# Designing a minibinder against a DUF4873 domain

The binder covers a largely nonpolar surface made of a short helix, a strand and the loops beside them. This surface belongs to a DUF4873 domain-containing protein from Streptomycetaceae.

Target sequence: MDDIEDNQPTEAYIGPATVVTSSGFIPVEAELFIRPDPTGTTVLKTWSGHLEADTDVNLFAVATSPCTLRLPDGREGTFMPGAVTVGTGVIPVTGRGLAPFASE

Starting binder, a helical protein of 78 residues: SEEREIMLEWLRENLTEGEGEYLLSLVKEVAREMGVNFSEETIEGIMFFVANNLGDIGKKSKEEIKDMIRIAAKMALQ

The predicted pose of the binder on its target:
Amino acid sequence: MDDIEDNQPTEAYIGPATVVTSSGFIPVEAELFIRPDPTGTTVLKTWSGHLEADTDVNLFAVATSPCTLRLPDGREGTFMPGAVTVGTGVIPVTGRGLAPFASE
Amino acid sequence: SEEREIMLEWLRENLTEGEGEYLLSLVKEVAREMGVNFSEETIEGIMFFVANNLGDIGKKSKEEIKDMIRIAAKMALQ
């Protein structure tokens, strides 16, 4: 019974990205995933994951505002930041709207 | 900016007017305790951080809210 618990790859993006903030661009490494809507419909999908910036980067702008994530190919998406632990460089993300890495 | 407008709209949708006034009063209280003077934009960002990370602030203690404010305020001062 016990599947290895990811039997369908939801779409994912693991790679470099840029957070566009009012104070500039922050390079990050992204690990992001699209999940099926928990209500079981395929009409609405959510994306989430985390971003990693250098630990010496001040993340105030990212932690206090929705931000734009830009992929290397220029596609963009908006995310809501989660709780940011000072000094770790990790930014949890909850996507708004369509994932910038979604197929089609 | 568009991000600021999205954040302000989010705040209006996720806080009642009373919760917004209360949270604002606590941000100002913490700023006074720290001896700092934050811009309006910084205050709004701290409010967003707190509401987004704590969730329903109507169910949180004053000290829980102030602790979260202090986290954001310290980030603002880095």
């Amino acid at each position: 019974m016990d599947d290895i618990e990811d039997n369908q790859p939801t779409e994912a993006y693991i790679g470099p990205a840029t957070v566009v903030t009012s104070s500039g661009f922050i390079p990050v490494e992204a690990e992001l995933f699209i999940r099926p809507d928990p209500t079981g419909t395929t009409v609405l999908k959510t994306w989430s994951g985390h971003l990693e910036a250098d630990t010496d980067v001040n993340l105030f702008a990212v932690a206090t505002s929705p931000c734009t994530l830009r992929l290397p190919d220029g596609r963009e998406g908006t995310f809501m930041p989660g709780a940011v632990t000072v000094g770790t460089g990790v930014i949890p993300v909850t996507g708004r709207g369509l994932a910038p890495f979604a197929s089609e | 900016s568009e991000e600021r407008e999205i954040m302000l709209e989010w705040l209006r949708e996720n806080l009642t007017e009373g919760e917004g006034e209360y949270l604002l009063s606590l941000v100002k209280e913490v700023a006074r305790e720290m001896g700092v003077n934050f811009s309006e934009e910084t205050i709004e960002g701290i409010m967003f951080f707190v509401a987004n990370n704590l969730g329903d602030i109507g169910k949180k203690s004053k000290e829980e809210i102030k602790d979260m404010i202090r986290i954001a305020a310290k980030m603002a001062l880095q």

The target's helix presents F60, A63 and T64, its strand carries M80 and P81, and its loops supply L59, S65, P66, G82 to V86 and R96. The binder faces them with helices 1, 3 and 4. All structures and outcomes here are model predictions, untested in the laboratory. Each round makes a substitution in the binder and compares it with the best design so far.

## Helix 4 and the neighbouring scaffold

Q: What does M75D, in helix 4, do in round 1?

A: The modelled interaction gets far weaker. The binder's M75 lies against the target's L59, F60 and V86, whereas the aspartate variant has no reliably predicted placement. A short, charged side chain is probably a poor substitute for a long, oily one among these hydrophobic residues. M75 stays.

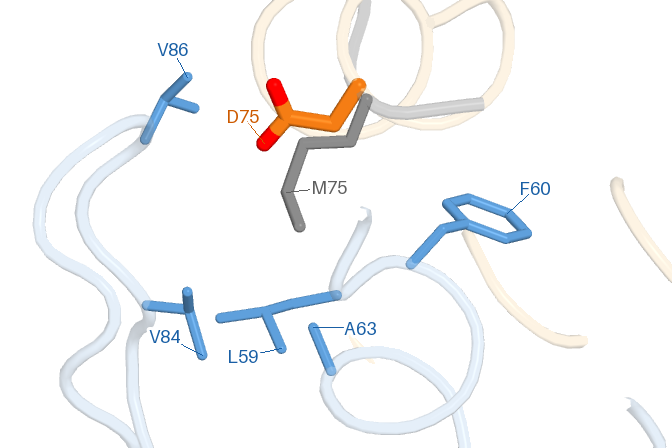
M75D laid onto the earlier pose near target L59, F60 and V86, with the old side chain gray, the new one orange and target residues blue. These views use one predicted model apiece and draw its polar contacts as dashes; a bond that most other predictions lack is treated as absent in the text.

Q: Round 2 tries A31L in helix 2. How does it compare?

A: It ranks about the same. Neither alanine nor leucine makes lasting contact with the target, so the added bulk has no evident role in the interface. A31 is retained.

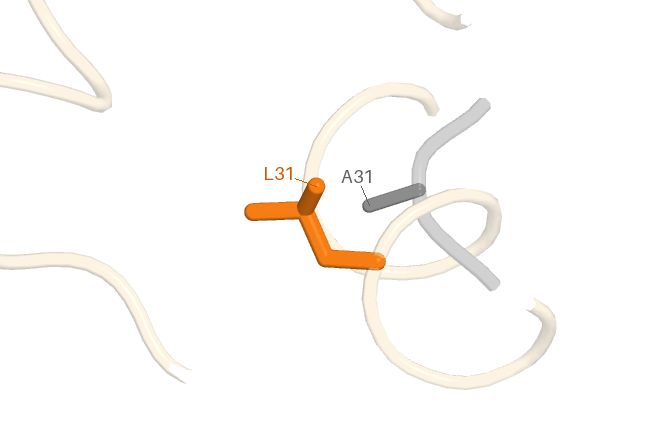
A31L, with no target residue near enough to draw.

Q: How does the design respond to M75V in round 3?

A: It is predicted to bind far worse, and the model cannot settle on a complex. Valine is hydrophobic but short and branched. Taken with the aspartate result, this suggests that methionine's reach and flexibility help it fit against the target's L59, F60 and V86. The substitution is dropped.

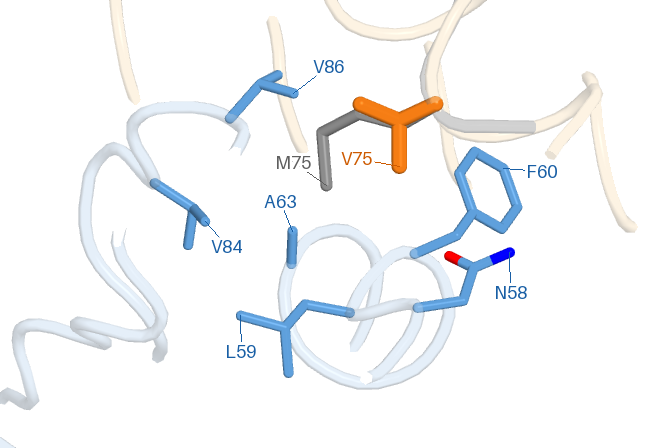
M75V laid onto the earlier pose near target L59, F60, A63 and V86.

## Helix 3 and the loop before it

Q: Round 4 introduces N53L in helix 3. What follows?

A: The variant scores far below the best design so far. The binder's N53 rests against the target's A83, but with leucine the binder's position becomes uncertain. The side chains are similar in size, so the polar amide or its flat shape may matter beside this loop. N53 stays.

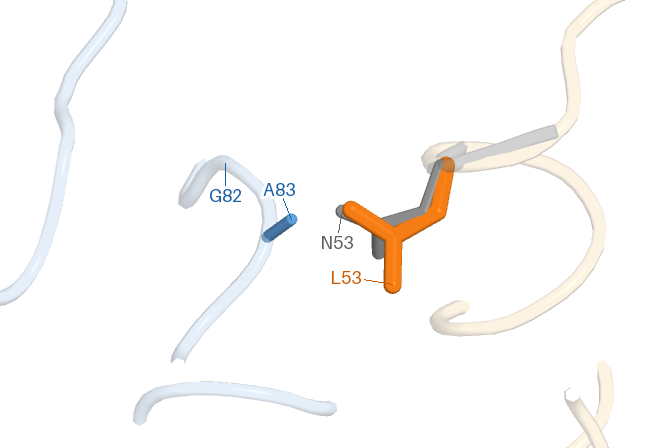
N53L laid onto the earlier pose beside target G82 and A83.

Q: What about the adjacent substitution N52D, in round 5?

A: The design is expected to be a far weaker binder. Its N52 hydrogen-bonds to the backbone of the target's P81, and the variant yields no dependable complex. A backbone proline offers only its carbonyl oxygen, which needs a donor. Aspartate keeps asparagine's shape but replaces the donor with a negative charge, a likely cause of the loss. N52 stays.

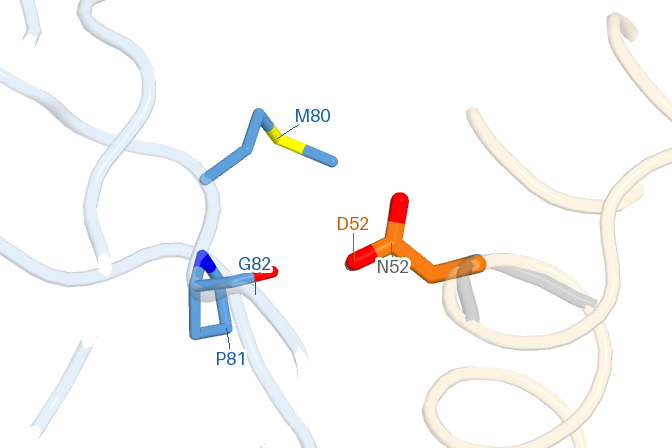
N52D laid onto the earlier pose beside target M80, P81 and G82.

Q: In round 6, what is the effect of G45K, earlier in helix 3?

A: The modelled interaction gets stronger. Glycine only grazes the target's T64, while lysine lies against both F60 and T64, and the binder's F49 now meets T64 too. Lysine's hydrocarbon stem can plausibly cover this surface while its charged tip stays in water. Replacing glycine may also steady the helix. G45K is carried forward.

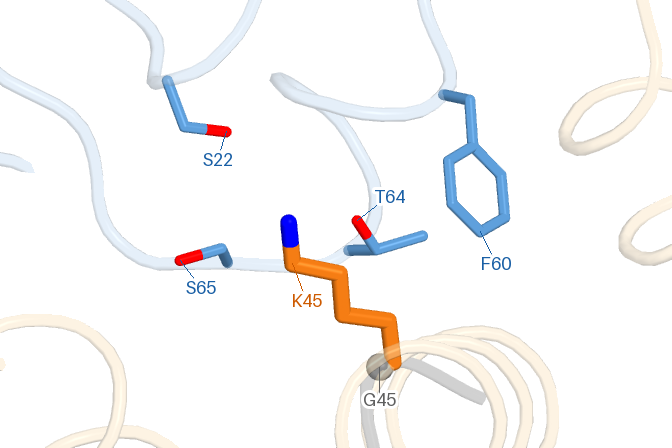
G45K with target S22, F60, T64 and S65.

Q: Round 7 makes F38L in the loop before helix 3. How does it fare?

A: It is predicted to bind better. Neither side chain touches the target consistently, so the contacts do not explain the gain, though a change in the binder's own packing is possible. The best design so far becomes G45K/F38L.

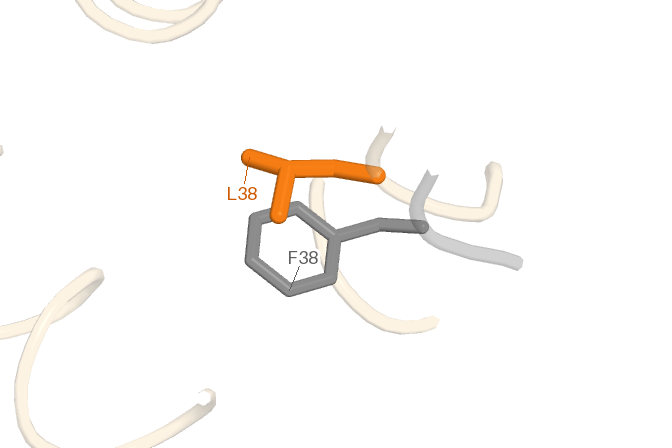
F38L, with no target residue within drawing range.

Q: And N37D, in the same loop, in round 8?

A: The score is essentially unchanged. Position 37 makes no persistent contact with the target as either residue, and the extra negative charge seems to matter little here. N37 is kept.

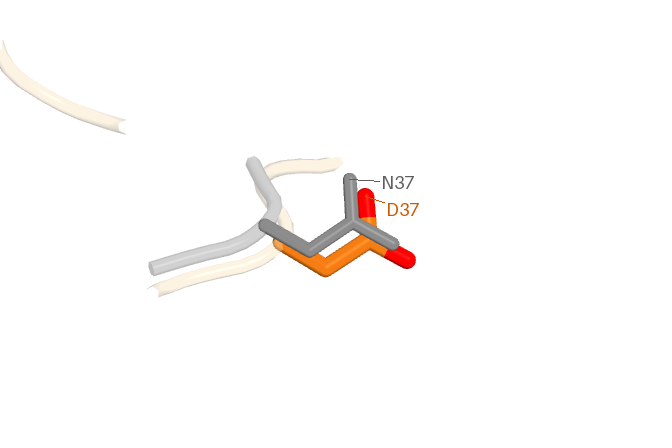
N37D, with no target residue close enough to show.

## Helices 1 and 3 along the target's helix and strand

Q: What happens with I6L, in helix 1, in round 9?

A: The design ranks worse. Isoleucine touches the target's P66 and R96, but leucine keeps only P66, and the binder's E3 loses its own packing against that proline. These side chains are isomers, so the position of the branch probably affects how helix 1 sits. I6 stays.

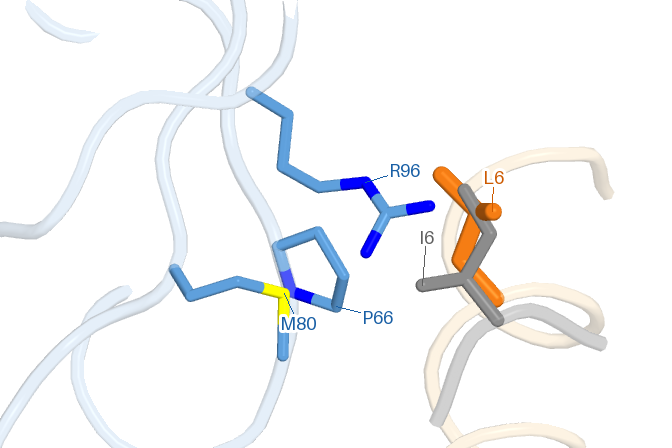
I6L with target P66, M80 and R96.

Q: Round 10 tests F48W in helix 3. What is the result?

A: Predicted binding is far weaker. The binder's F48 nestles against the target's T64, M80 and P81, bridging helix and strand. With tryptophan, no convincing arrangement of the two proteins emerges. Its larger double ring may not fit a space that suits phenylalanine. F48 is retained.

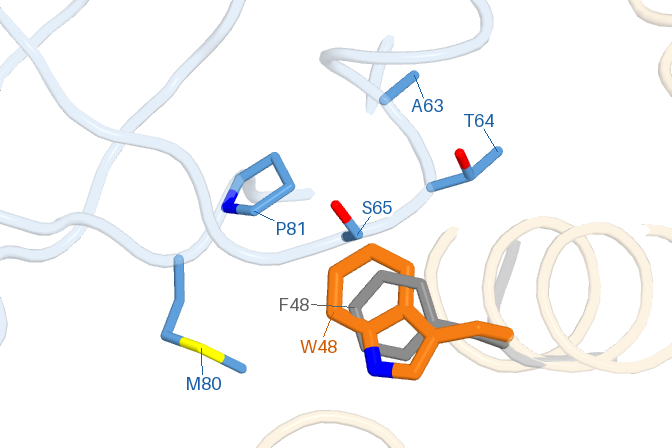
F48W with target A63, T64, S65, M80 and P81.

Q: How does I46V, also in helix 3, compare in round 11?

A: It scores level with the best design so far. Both residues lie against the target's F60, so the carbon that valine lacks appears dispensable. With no gain, I46 stays.

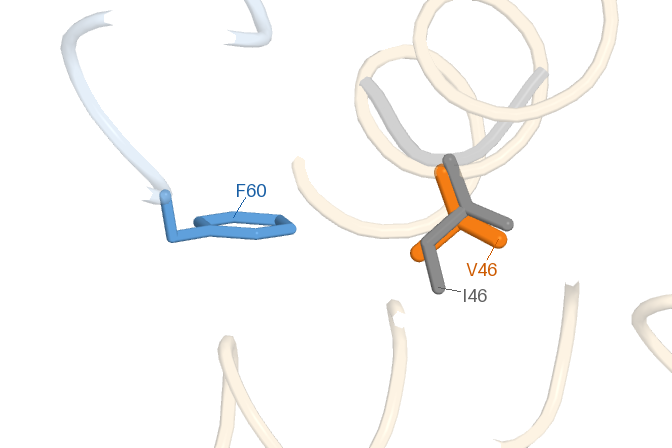
I46V beside target F60.

Q: Round 12 applies N52D to the G45K/F38L design. What comes of it?

A: It ranks far worse, as it did earlier. Here the binder's N52 hydrogen-bonds to the backbone of the target's P81 and G82, and aspartate again leaves the binding mode unresolved. The repeat supports the inference that this site needs a neutral amide able to donate hydrogen bonds. N52 remains.

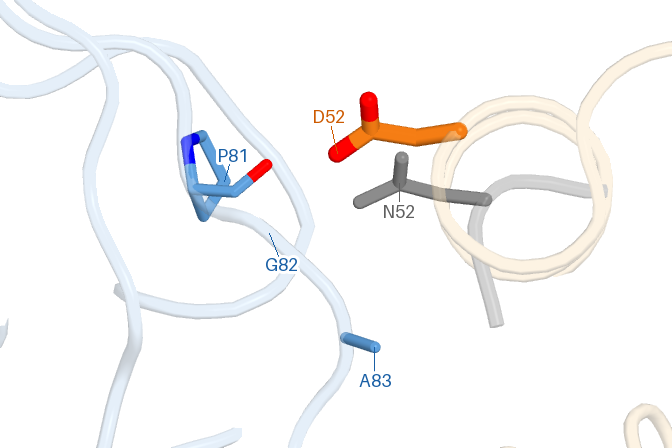
N52D with target P81, G82 and A83.

Q: What does I6Y do to the design in round 13?

A: The modelled interaction becomes much weaker. Tyrosine keeps the target's P66 and reaches M80, but gives up R96. Meanwhile the binder's W10 loses M80 and its F48 loses P81. The large ring seems to make its new contact at its neighbours' expense. As with leucine, departing from isoleucine's shape disturbs other packing, and I6 is kept.

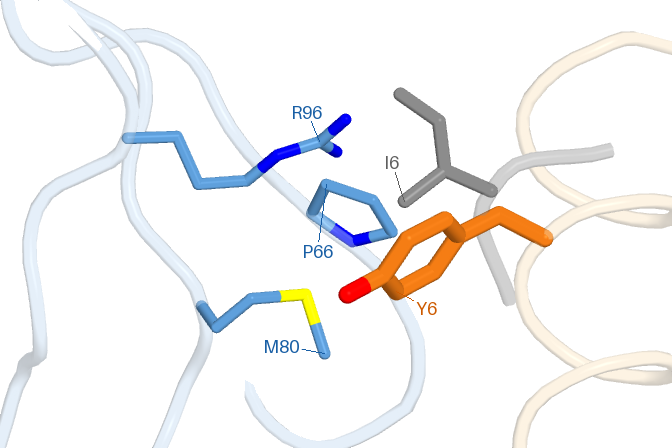
I6Y with target P66, M80 and R96.

Q: Round 14 brings M7R, the next position in helix 1. How does it rank?

A: It scores far above the best design so far. Methionine only brushes the target's T64 and P66, whereas arginine hydrogen-bonds to the T64 backbone and to S65. The end of a helix often exposes carbonyl oxygens, and arginine's long, donor-rich side chain is well suited to them, which probably explains the gain. G45K/F38L/M7R goes forward.

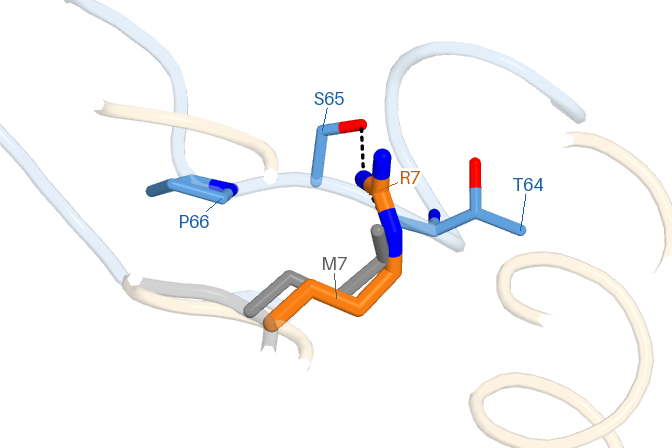
M7R with target T64, S65 and P66.

## The rim of the interface and helix 2

Q: In round 15, what does N53M do in helix 3?

A: The variant is expected to be a weaker binder. In the current design, N53 touches the target's A83 and hydrogen-bonds to the V84 backbone. Methionine packs against A83 and V84, and the binder's F49 also reaches V84, but the hydrogen bond disappears. Since leucine also ranks worse, the polar amide seems more useful here than added nonpolar contact. N53 stays.

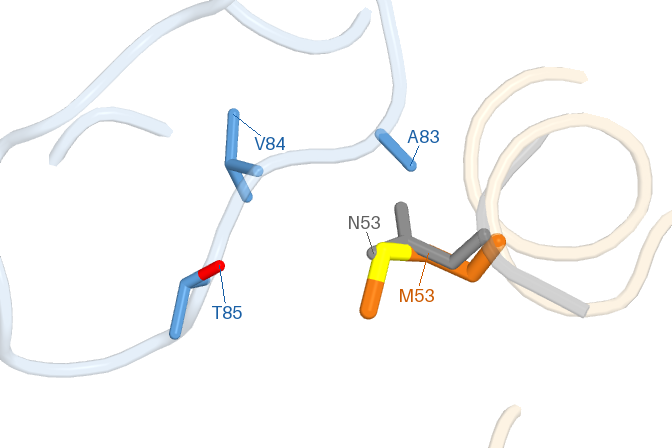
N53M with target A83, V84 and T85.

Q: Round 16 returns to A31L, now on G45K/F38L/M7R. How does it compare?

A: Once again the ranking hardly moves. Both residues remain without steady contact with the target, and the substitution is not adopted.

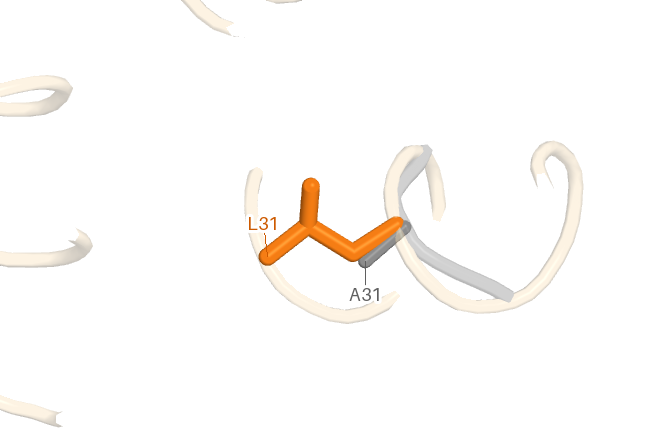
A31L, with no target residue nearby to draw.

Q: What is the effect of E3R, near the start of helix 1, in round 17?

A: The design is predicted to bind worse. Glutamate hydrogen-bonds to the target's S65 and lies against S65 and P66. Arginine keeps P66 and hydrogen-bonds to T68 instead, apparently a poor trade. The charge reversal also puts a positive residue one turn from the binder's R7, which could be unfavourable. E3 is retained.

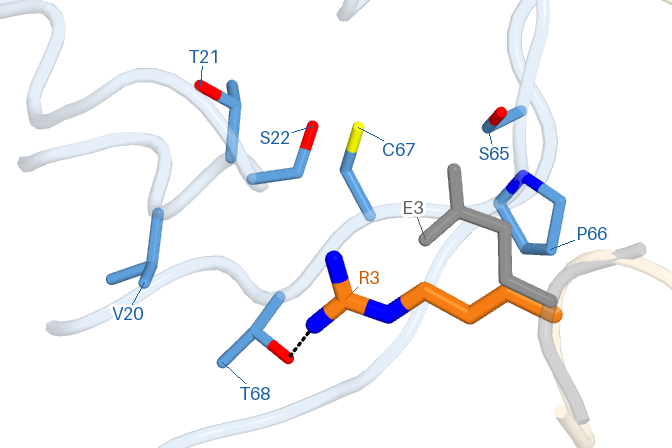
E3R with target S65, P66, C67 and T68.

Q: Round 18 tries K45L in helix 3. What happens?

A: It scores far below the best design so far. Lysine lies along the target's F60 and T64, while the leucine variant cannot be placed with confidence. Hydrophobicity alone therefore seems insufficient. Leucine's branch may crowd a spot that accommodates glycine or a slender lysine, and lysine's charge may also help. K45 stays.

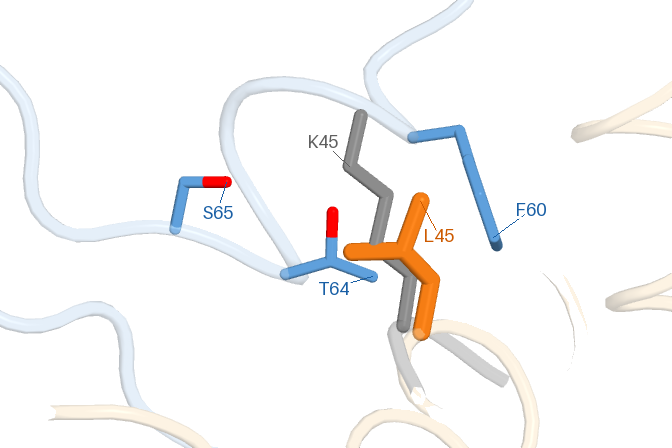
K45L with target F60, T64 and S65.

Q: How does R32K, in helix 2, fare in round 19?

A: The modelled interaction is about as strong as before. The substitution preserves the positive charge, and neither residue holds a contact with the target. R32 is kept.

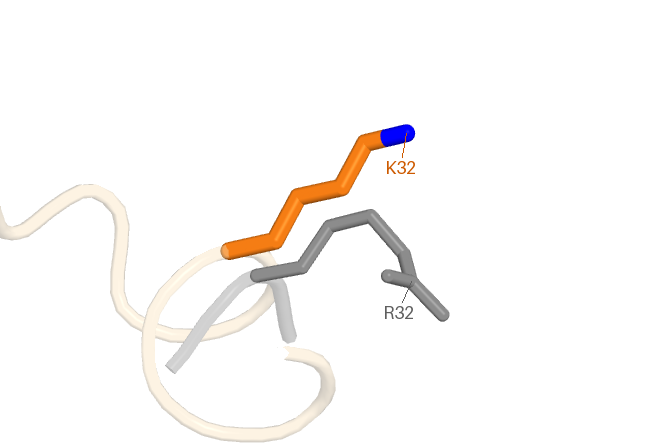
R32K, with no target residue close enough to draw.

## What the target wants from a binder

The best design overall is M7R/F38L/G45K. It ranks far better than the start, and its interface is predicted with confidence.

Its sequence: SEEREIRLEWLRENLTEGEGEYLLSLVKEVAREMGVNLSEETIEKIMFFVANNLGDIGKKSKEEIKDMIRIAAKMALQ

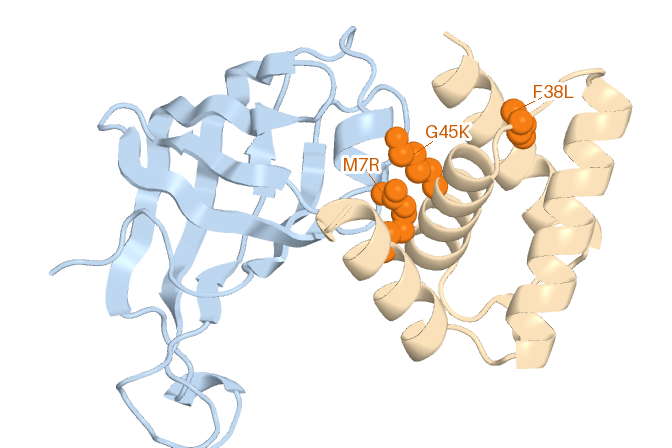
The whole final complex, with the target pale blue, the binder pale orange and the side chains that differ from the start as orange spheres.

The predictions favor closely fitted side chains over the target's nonpolar surface. These are a long, flexible methionine at binder position 75 against L59 and F60, a phenylalanine at 48 between the target's helix and strand, and an isoleucine at 6 against P66, M80 and R96. Position 46 accepts isoleucine or valine against F60, and lysine is preferred at 45, along F60 and T64. The binder's W10, F49 and A76 add packing, though no round varies them.

Around that packing, the predictions favor hydrogen bonds, especially to the target's backbone. Arginine at binder position 7 serves T64 and S65, glutamate at 3 serves S65, and asparagines at 52 and 53 serve P81, G82 and V84. Away from the interface, leucine is preferred at 38 for reasons the contacts do not reveal, while the substitutions tried at 31, 32 and 37 make little difference.

The changes to avoid, according to the predictions, are large aromatic replacements at binder positions 6 and 48, leucine at 6 or 45, short side chains at 75, aspartate at 52, nonpolar residues at 53 and arginine at 3.